# Shaping a minibinder against an archaeal Nudix hydrolase

The target was an archaeal Nudix hydrolase domain-containing protein, possibly one domain of it: MKRAVVALVEHEGKILLGKKRRDSEGYFAGKWHIPGETMEDDETDEEALIRGMREEAGIEIRVGRYLAQHISPKGTLVRWYECIPQTYDISNGSDLEAIAWTPKKEVPSICKTSHLWPDEIKRYFRM

The starting design was a minibinder of 63 residues: SEAELEAVYERGRRKIRRLFEEDPDAEFILDLPASDDPEAEERIIRRYLELAAEIRAEARRVR

Folding the sequences together gives this model.
Amino acid sequence: MKRAVVALVEHEGKILLGKKRRDSEGYFAGKWHIPGETMEDDETDEEALIRGMREEAGIEIRVGRYLAQHISPKGTLVRWYECIPQTYDISNGSDLEAIAWTPKKEVPSICKTSHLWPDEIKRYFRM
Amino acid sequence: SEAELEAVYERGRRKIRRLFEEDPDAEFILDLPASDDPEAEERIIRRYLELAAEIRAEARRVR
């Protein structure tokens, strides 16, 4: 079963979001999302989160609290974690069109698929 | 047990894939950037959320 992790990174009232390239495959194409990473063989969740944030956002993180897991519409087993940024200057990876610190209260409206999120994540955003 | 939990998620994954592969209204959610039919989109989202909730409830029972 395909597995993925999602990094919920908060800094000074803002959440890290990435915009998928419009020519990518999947339901995130051209959309803002909370960055995640498909797990590689023998990786732990922590290793995948750290690697993913380096690759997609160019930042160092420390993995914090486990928040939730669910099976996505694509059939991926997804686990969500709070992540504590150790560096803050962002640069997007090659599979993103953009990366940004986004005001937390705006995140549910900017992420068009937020109504699909597990209850724990909706609660984190006071949805 | 860990094996029971994995079996729950594997069965659940197959049910979710069936929903999105066998319902023609779900096809455009997977392959298109936006839906032009909000009633169909709402129906598919509701079905997905119901199924996801059932999978999570089953997972709690085997932990």

The site centred on a stretch of the target from Gln69 to Leu77, where two strands flank a loop containing Pro73 and Lys74. On one side lay target Met1, and on the other the helical residues His115, Leu116 and Glu120. Helices 1 and 3 of the binder covered most of this surface.

All structures and outcomes described here were computed rather than measured. Each variant was made from the current lead, the best design up to that point, and compared with it.

## Helix 1 near target Met1

According to the prediction, Arg13Tyr made the binder much worse at holding the target. The arginine had rested against target Met1 and Gly75, whereas the variant could not be placed reliably. A flexible chain can bend away from a close surface, and the rigid tyrosine ring probably could not.

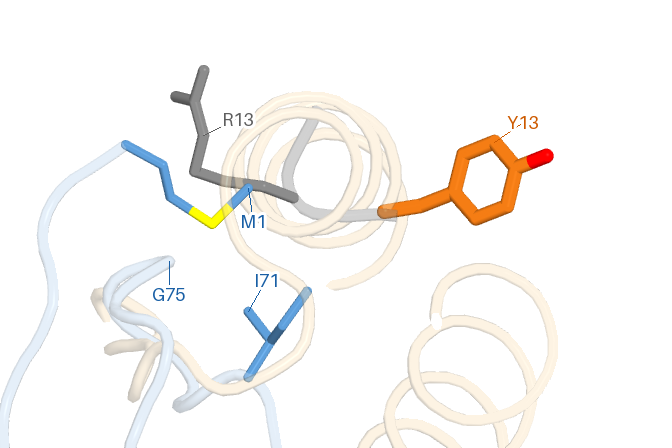
Arg13Tyr is overlaid on the earlier pose near target Met1, Ile71 and Gly75, with the old side chain gray, the new one orange and target residues blue. Dashes in these pictures mark polar contacts in a single prediction; the description keeps to bonds found in a majority of the models.

In the presence of Glu10Arg, predicted binding appeared essentially unaffected. Arginine lay against target Met1 as glutamate had, although binder Leu30 lost its contact with target Lys74. The reversal of charge seemed to matter little, and the starting design remained the lead.

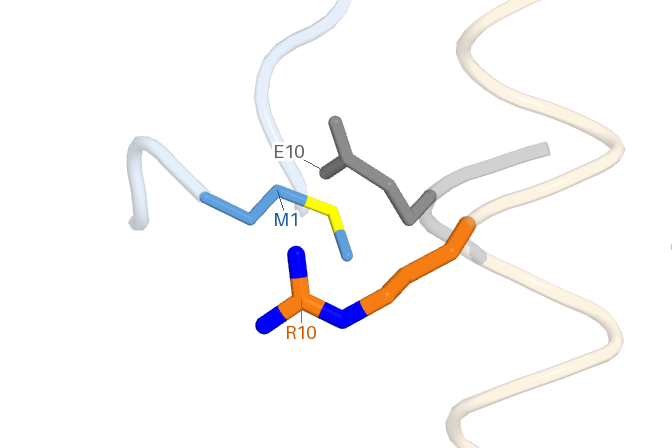
Glu10Arg is shown beside target Met1.

Binding was modelled for Glu10Lys, which neither helped nor hurt appreciably and was not kept. Lysine also touched target Met1. Glutamate, arginine and lysine all carry methylene groups before their charged tips, and these may have been all that the methionine needed.

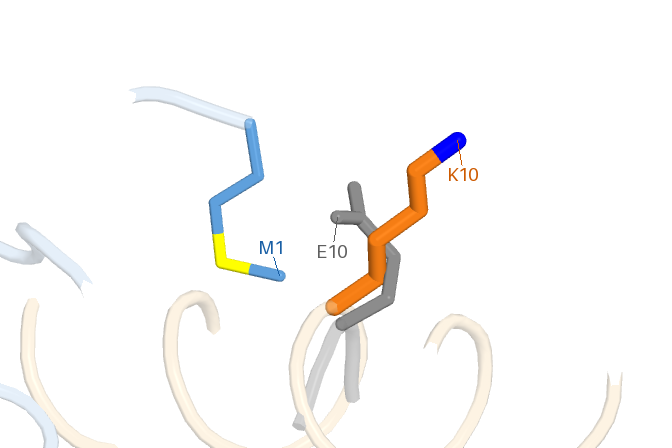
Glu10Lys is shown next to target Met1.

## The tyrosines and the Leu116 patch

Tyr48Phe was predicted to weaken the binder's hold. Tyr48, on helix 3, had formed hydrogen bonds to target His70 and the backbone of Ile71 while lying against Ser72, Pro73 and Leu116. The variant had no dependable pose. Phenylalanine lacks only the hydroxyl, which suggested that those hydrogen bonds helped to locate the binder.

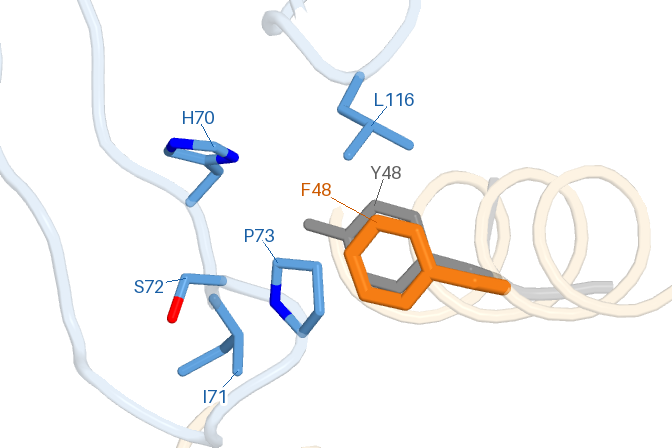
Tyr48Phe is shown with target His70, Ile71, Ser72, Pro73 and Leu116.

With Tyr9Asp, computed binding was greatly diminished. Tyr9, on helix 1, had covered target Met1, Gln69, Ile71 and Leu77 and formed a hydrogen bond to Gln69. No convincing complex emerged with aspartate, which is short, charged and probably ill suited to so nonpolar a patch.

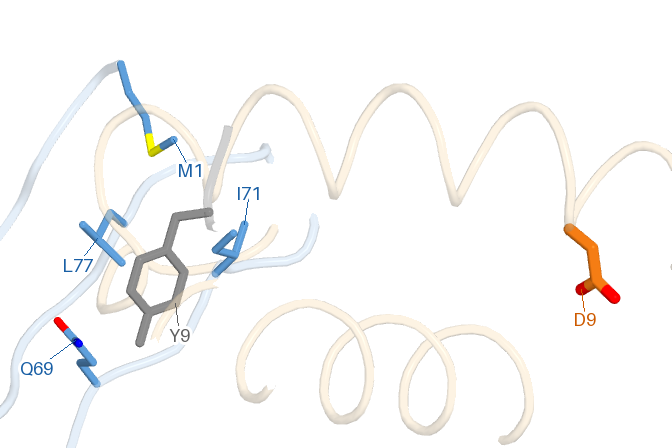
Tyr9Asp is overlaid on the earlier pose among target Met1, Gln69, Ile71 and Leu77.

Modelling of Leu49Phe showed that it hurt binding severely. Leu49, on helix 3, had sat against target Leu116, but the variant's position was uncertain. Both side chains are hydrophobic, so the likelier problem was shape: the larger, flat ring may not have fitted where the leucine did.

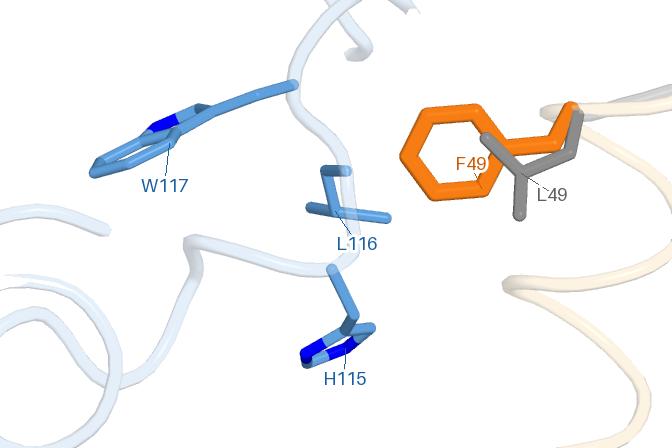
Leu49Phe is overlaid on the earlier pose near target His115, Leu116 and Trp117.

By the prediction, Tyr48Asn left the binder far less able to hold the target, and no trustworthy pose was found. Asparagine can form hydrogen bonds, but it was probably too short to reach the tyrosine's partners, target His70 and Ile71. It also offered no ring to cover Pro73 and Leu116.

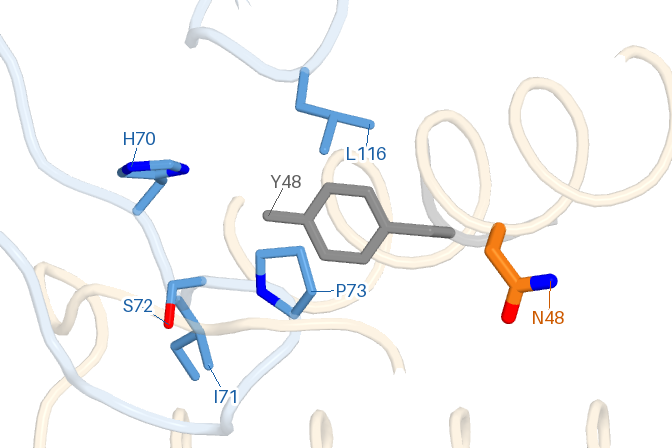
Tyr48Asn is overlaid on the earlier pose with target His70, Ile71, Ser72, Pro73 and Leu116.

Predicted binding also fell sharply in the presence of Tyr48Val, again without a clear docking position. Valine supplies neither ring nor hydroxyl. Since phenylalanine had cost less than asparagine or valine, the ring and the hydroxyl each seemed to contribute at this position.

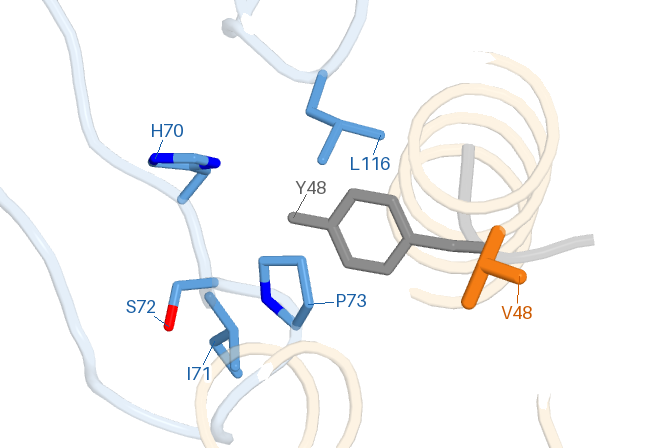
Tyr48Val is overlaid on the earlier pose beside target His70, Ile71, Ser72, Pro73 and Leu116.

## The binder's middle segment and the face of helix 1

Binding was computed for Pro33Ala, which made little difference. The backbone of Pro33, in a binder loop, had formed a hydrogen bond to target Lys31, while alanine made no lasting contact. Elsewhere, binder Arg13 gained contact with target Ile71, and binder Leu32 with target Thr113, perhaps offsetting the loss. The lead was unchanged.

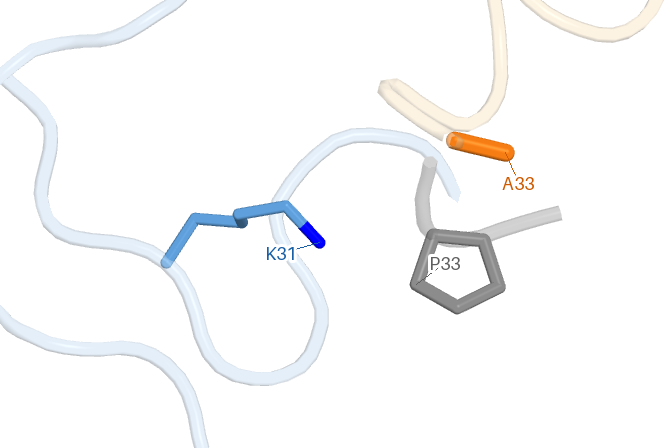
Pro33Ala is shown near target Lys31.

According to the model, Tyr9Leu made the binder worse at holding the target, and its pose was uncertain. The loss was smaller than with aspartate, consistent with leucine suiting the nonpolar surface of target Met1, Ile71 and Leu77. However, leucine lacks the tyrosine's reach and could not replace its hydrogen bond to Gln69.

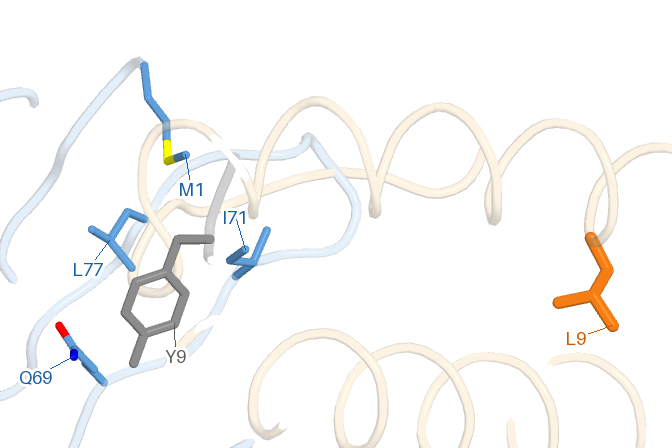
Tyr9Leu is overlaid on the earlier pose among target Met1, Gln69, Ile71 and Leu77.

In the presence of Arg13Ala, predicted binding appeared enhanced, and this variant became the current lead. Where arginine had touched target Met1 and Gly75, alanine touched Ile71 and Gly75. Binder Arg17 gained a hydrogen bond to the backbone of Gly75, while binder Leu30 lost contact with target Lys74. A small side chain may have let helix 1 settle against the target, an explanation that also fitted the poor result with tyrosine. Subsequent variants all carried Ala13.

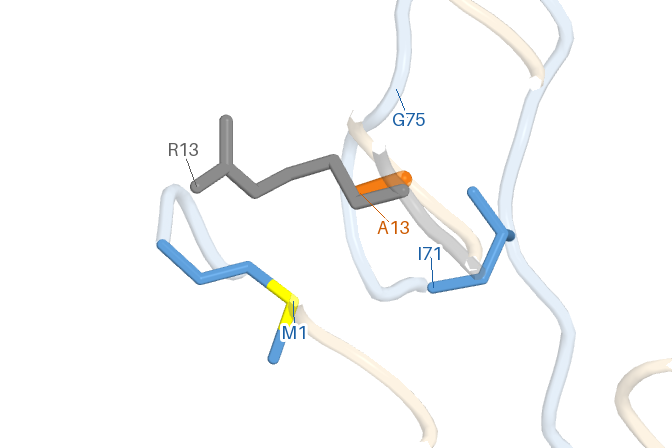
Arg13Ala is shown with target Met1, Ile71 and Gly75.

Binding was modelled for the binder edit Asp31Ile, which hurt it greatly and left no reliable pose. Asp31, in helix 2, had made no persistent contact with the target, so the contacts did not explain the result. The branched isoleucine may have disturbed the binder's local conformation.

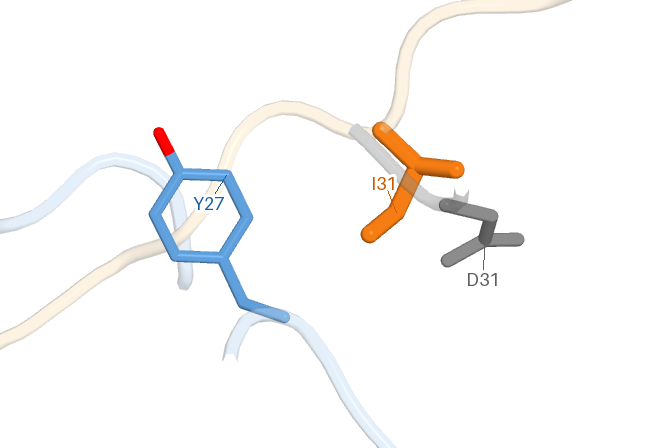
Asp31Ile is overlaid on the earlier pose near target Tyr27.

The prediction for Ile16Val was a much poorer hold on the target. Ile16, on helix 1, had nestled against target Ile71 and Pro73, and the variant could not be positioned with confidence. Valine is only one carbon smaller, which suggested that this hydrophobic contact depended on a close fit.

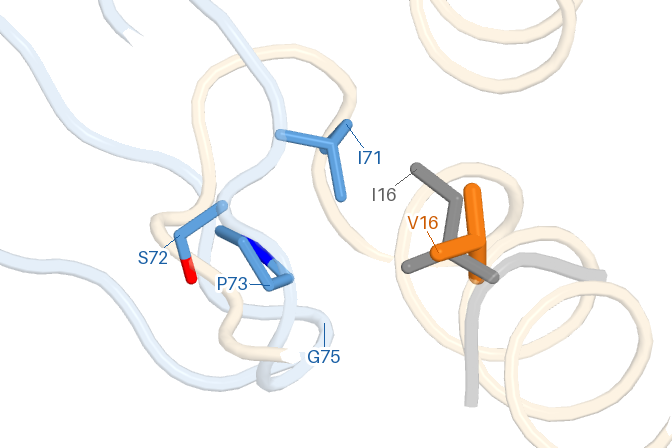
Ile16Val is overlaid on the earlier pose with target Ile71, Ser72, Pro73 and Gly75.

With Arg17His, modelled binding was strongly diminished, and no credible complex was obtained. In the current lead, Arg17 of helix 1 formed a hydrogen bond to the backbone of target Gly75. Histidine is shorter and less flexible, and probably could not span that distance.

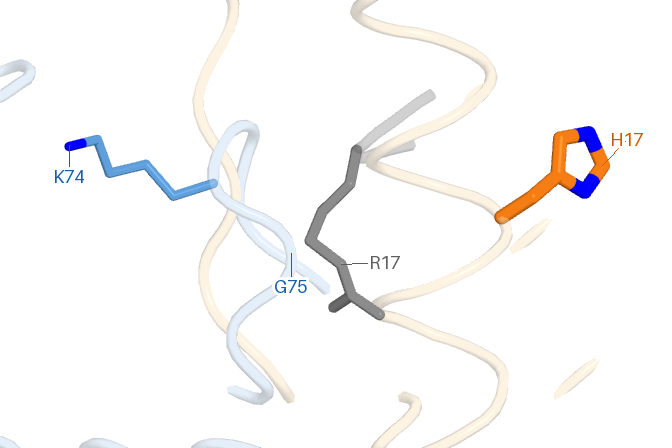
Arg17His is overlaid on the earlier pose beside target Lys74 and Gly75.

Evaluation of Glu10Gln predicted neither a real gain nor a real loss, and the edit was not carried forward. Glutamine kept the contact with target Met1, which binder Ala13 now touched as well. Negative, positive and neutral side chains had thus behaved alike at position 10.

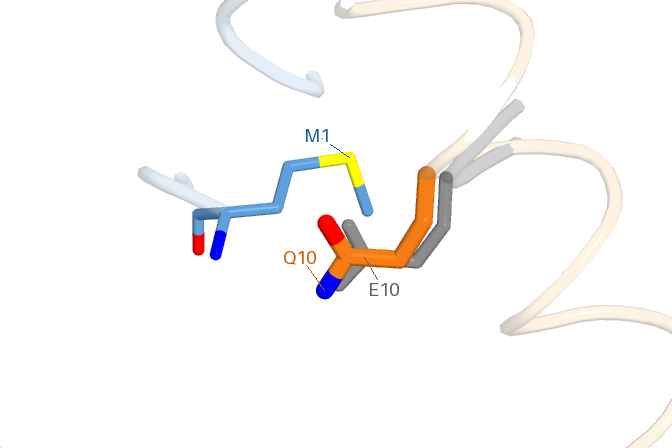
Glu10Gln is shown beside target Met1.

## Helix 3 along the target strand

According to the prediction, Ala52Asn made the binder much better at holding the target, and this variant became the current lead. Ala52 had made no sustained contact, whereas asparagine lay against target Ile71 and formed a hydrogen bond to its backbone. Its amide apparently had the right reach to satisfy an exposed backbone group on the strand.

The surrounding contacts shifted too. Binder Tyr48 gained packing against target Ile71, and binder Arg17 against target Lys74. Binder Tyr9 ceased to pack against target Gln69 and Ile71, though it kept its hydrogen bond to Gln69, and binder Ala13 also left Ile71.

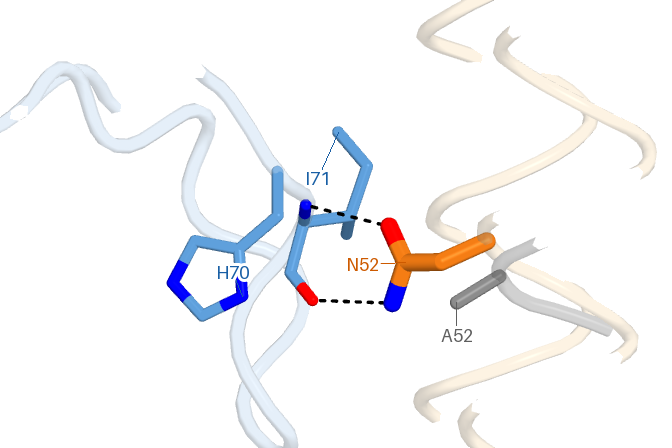
Ala52Asn is shown with target His70 and Ile71.

## What this target wants from a binder

The best design overall was Arg13Ala/Ala52Asn, which had a confidently modelled interface and was predicted to bind far better than the starting design: SEAELEAVYERGARKIRRLFEEDPDAEFILDLPASDDPEAEERIIRRYLELNAEIRAEARRVR

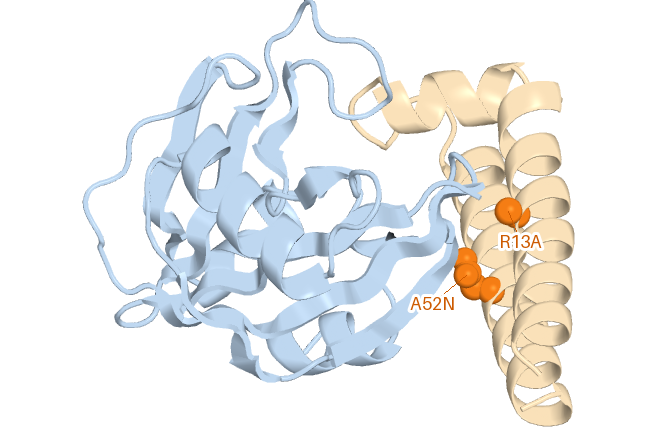
The final complex is shown with the target pale blue, the binder pale orange and the side chains that differ from the start as orange spheres.

The predictions favored a binder that combined close nonpolar packing with hydrogen bonds along the target's Gln69 to Ile71 strand. On helix 3, they favored tyrosine at 48, for both ring and hydroxyl, and asparagine at 52, each bonding to the backbone of target Ile71. Leucine at 49 suited target Leu116. Binder Ile45 also touched His115 and Leu116, and binder Arg56 formed a salt bridge with target Glu120, but neither was varied.

On helix 1, the predictions favored tyrosine at 9 for target Met1, Gln69 and Leu77, and a small residue at 13 opposite Gly75. They also favored isoleucine at 16 against target Ile71 and Pro73, and a long arginine at 17, which in the final model lay along Lys74 and Gly75. Position 10 accepted every long polar side chain tried, and position 33 tolerated alanine.

The changes to avoid, by these predictions, were aromatic rings at binder positions 13 and 49, shorter side chains at 9, 16, 17 and 48, and removal of the Tyr48 hydroxyl. They also argued against isoleucine in place of binder Asp31, whose backbone formed a hydrogen bond to target Lys31 in the final model.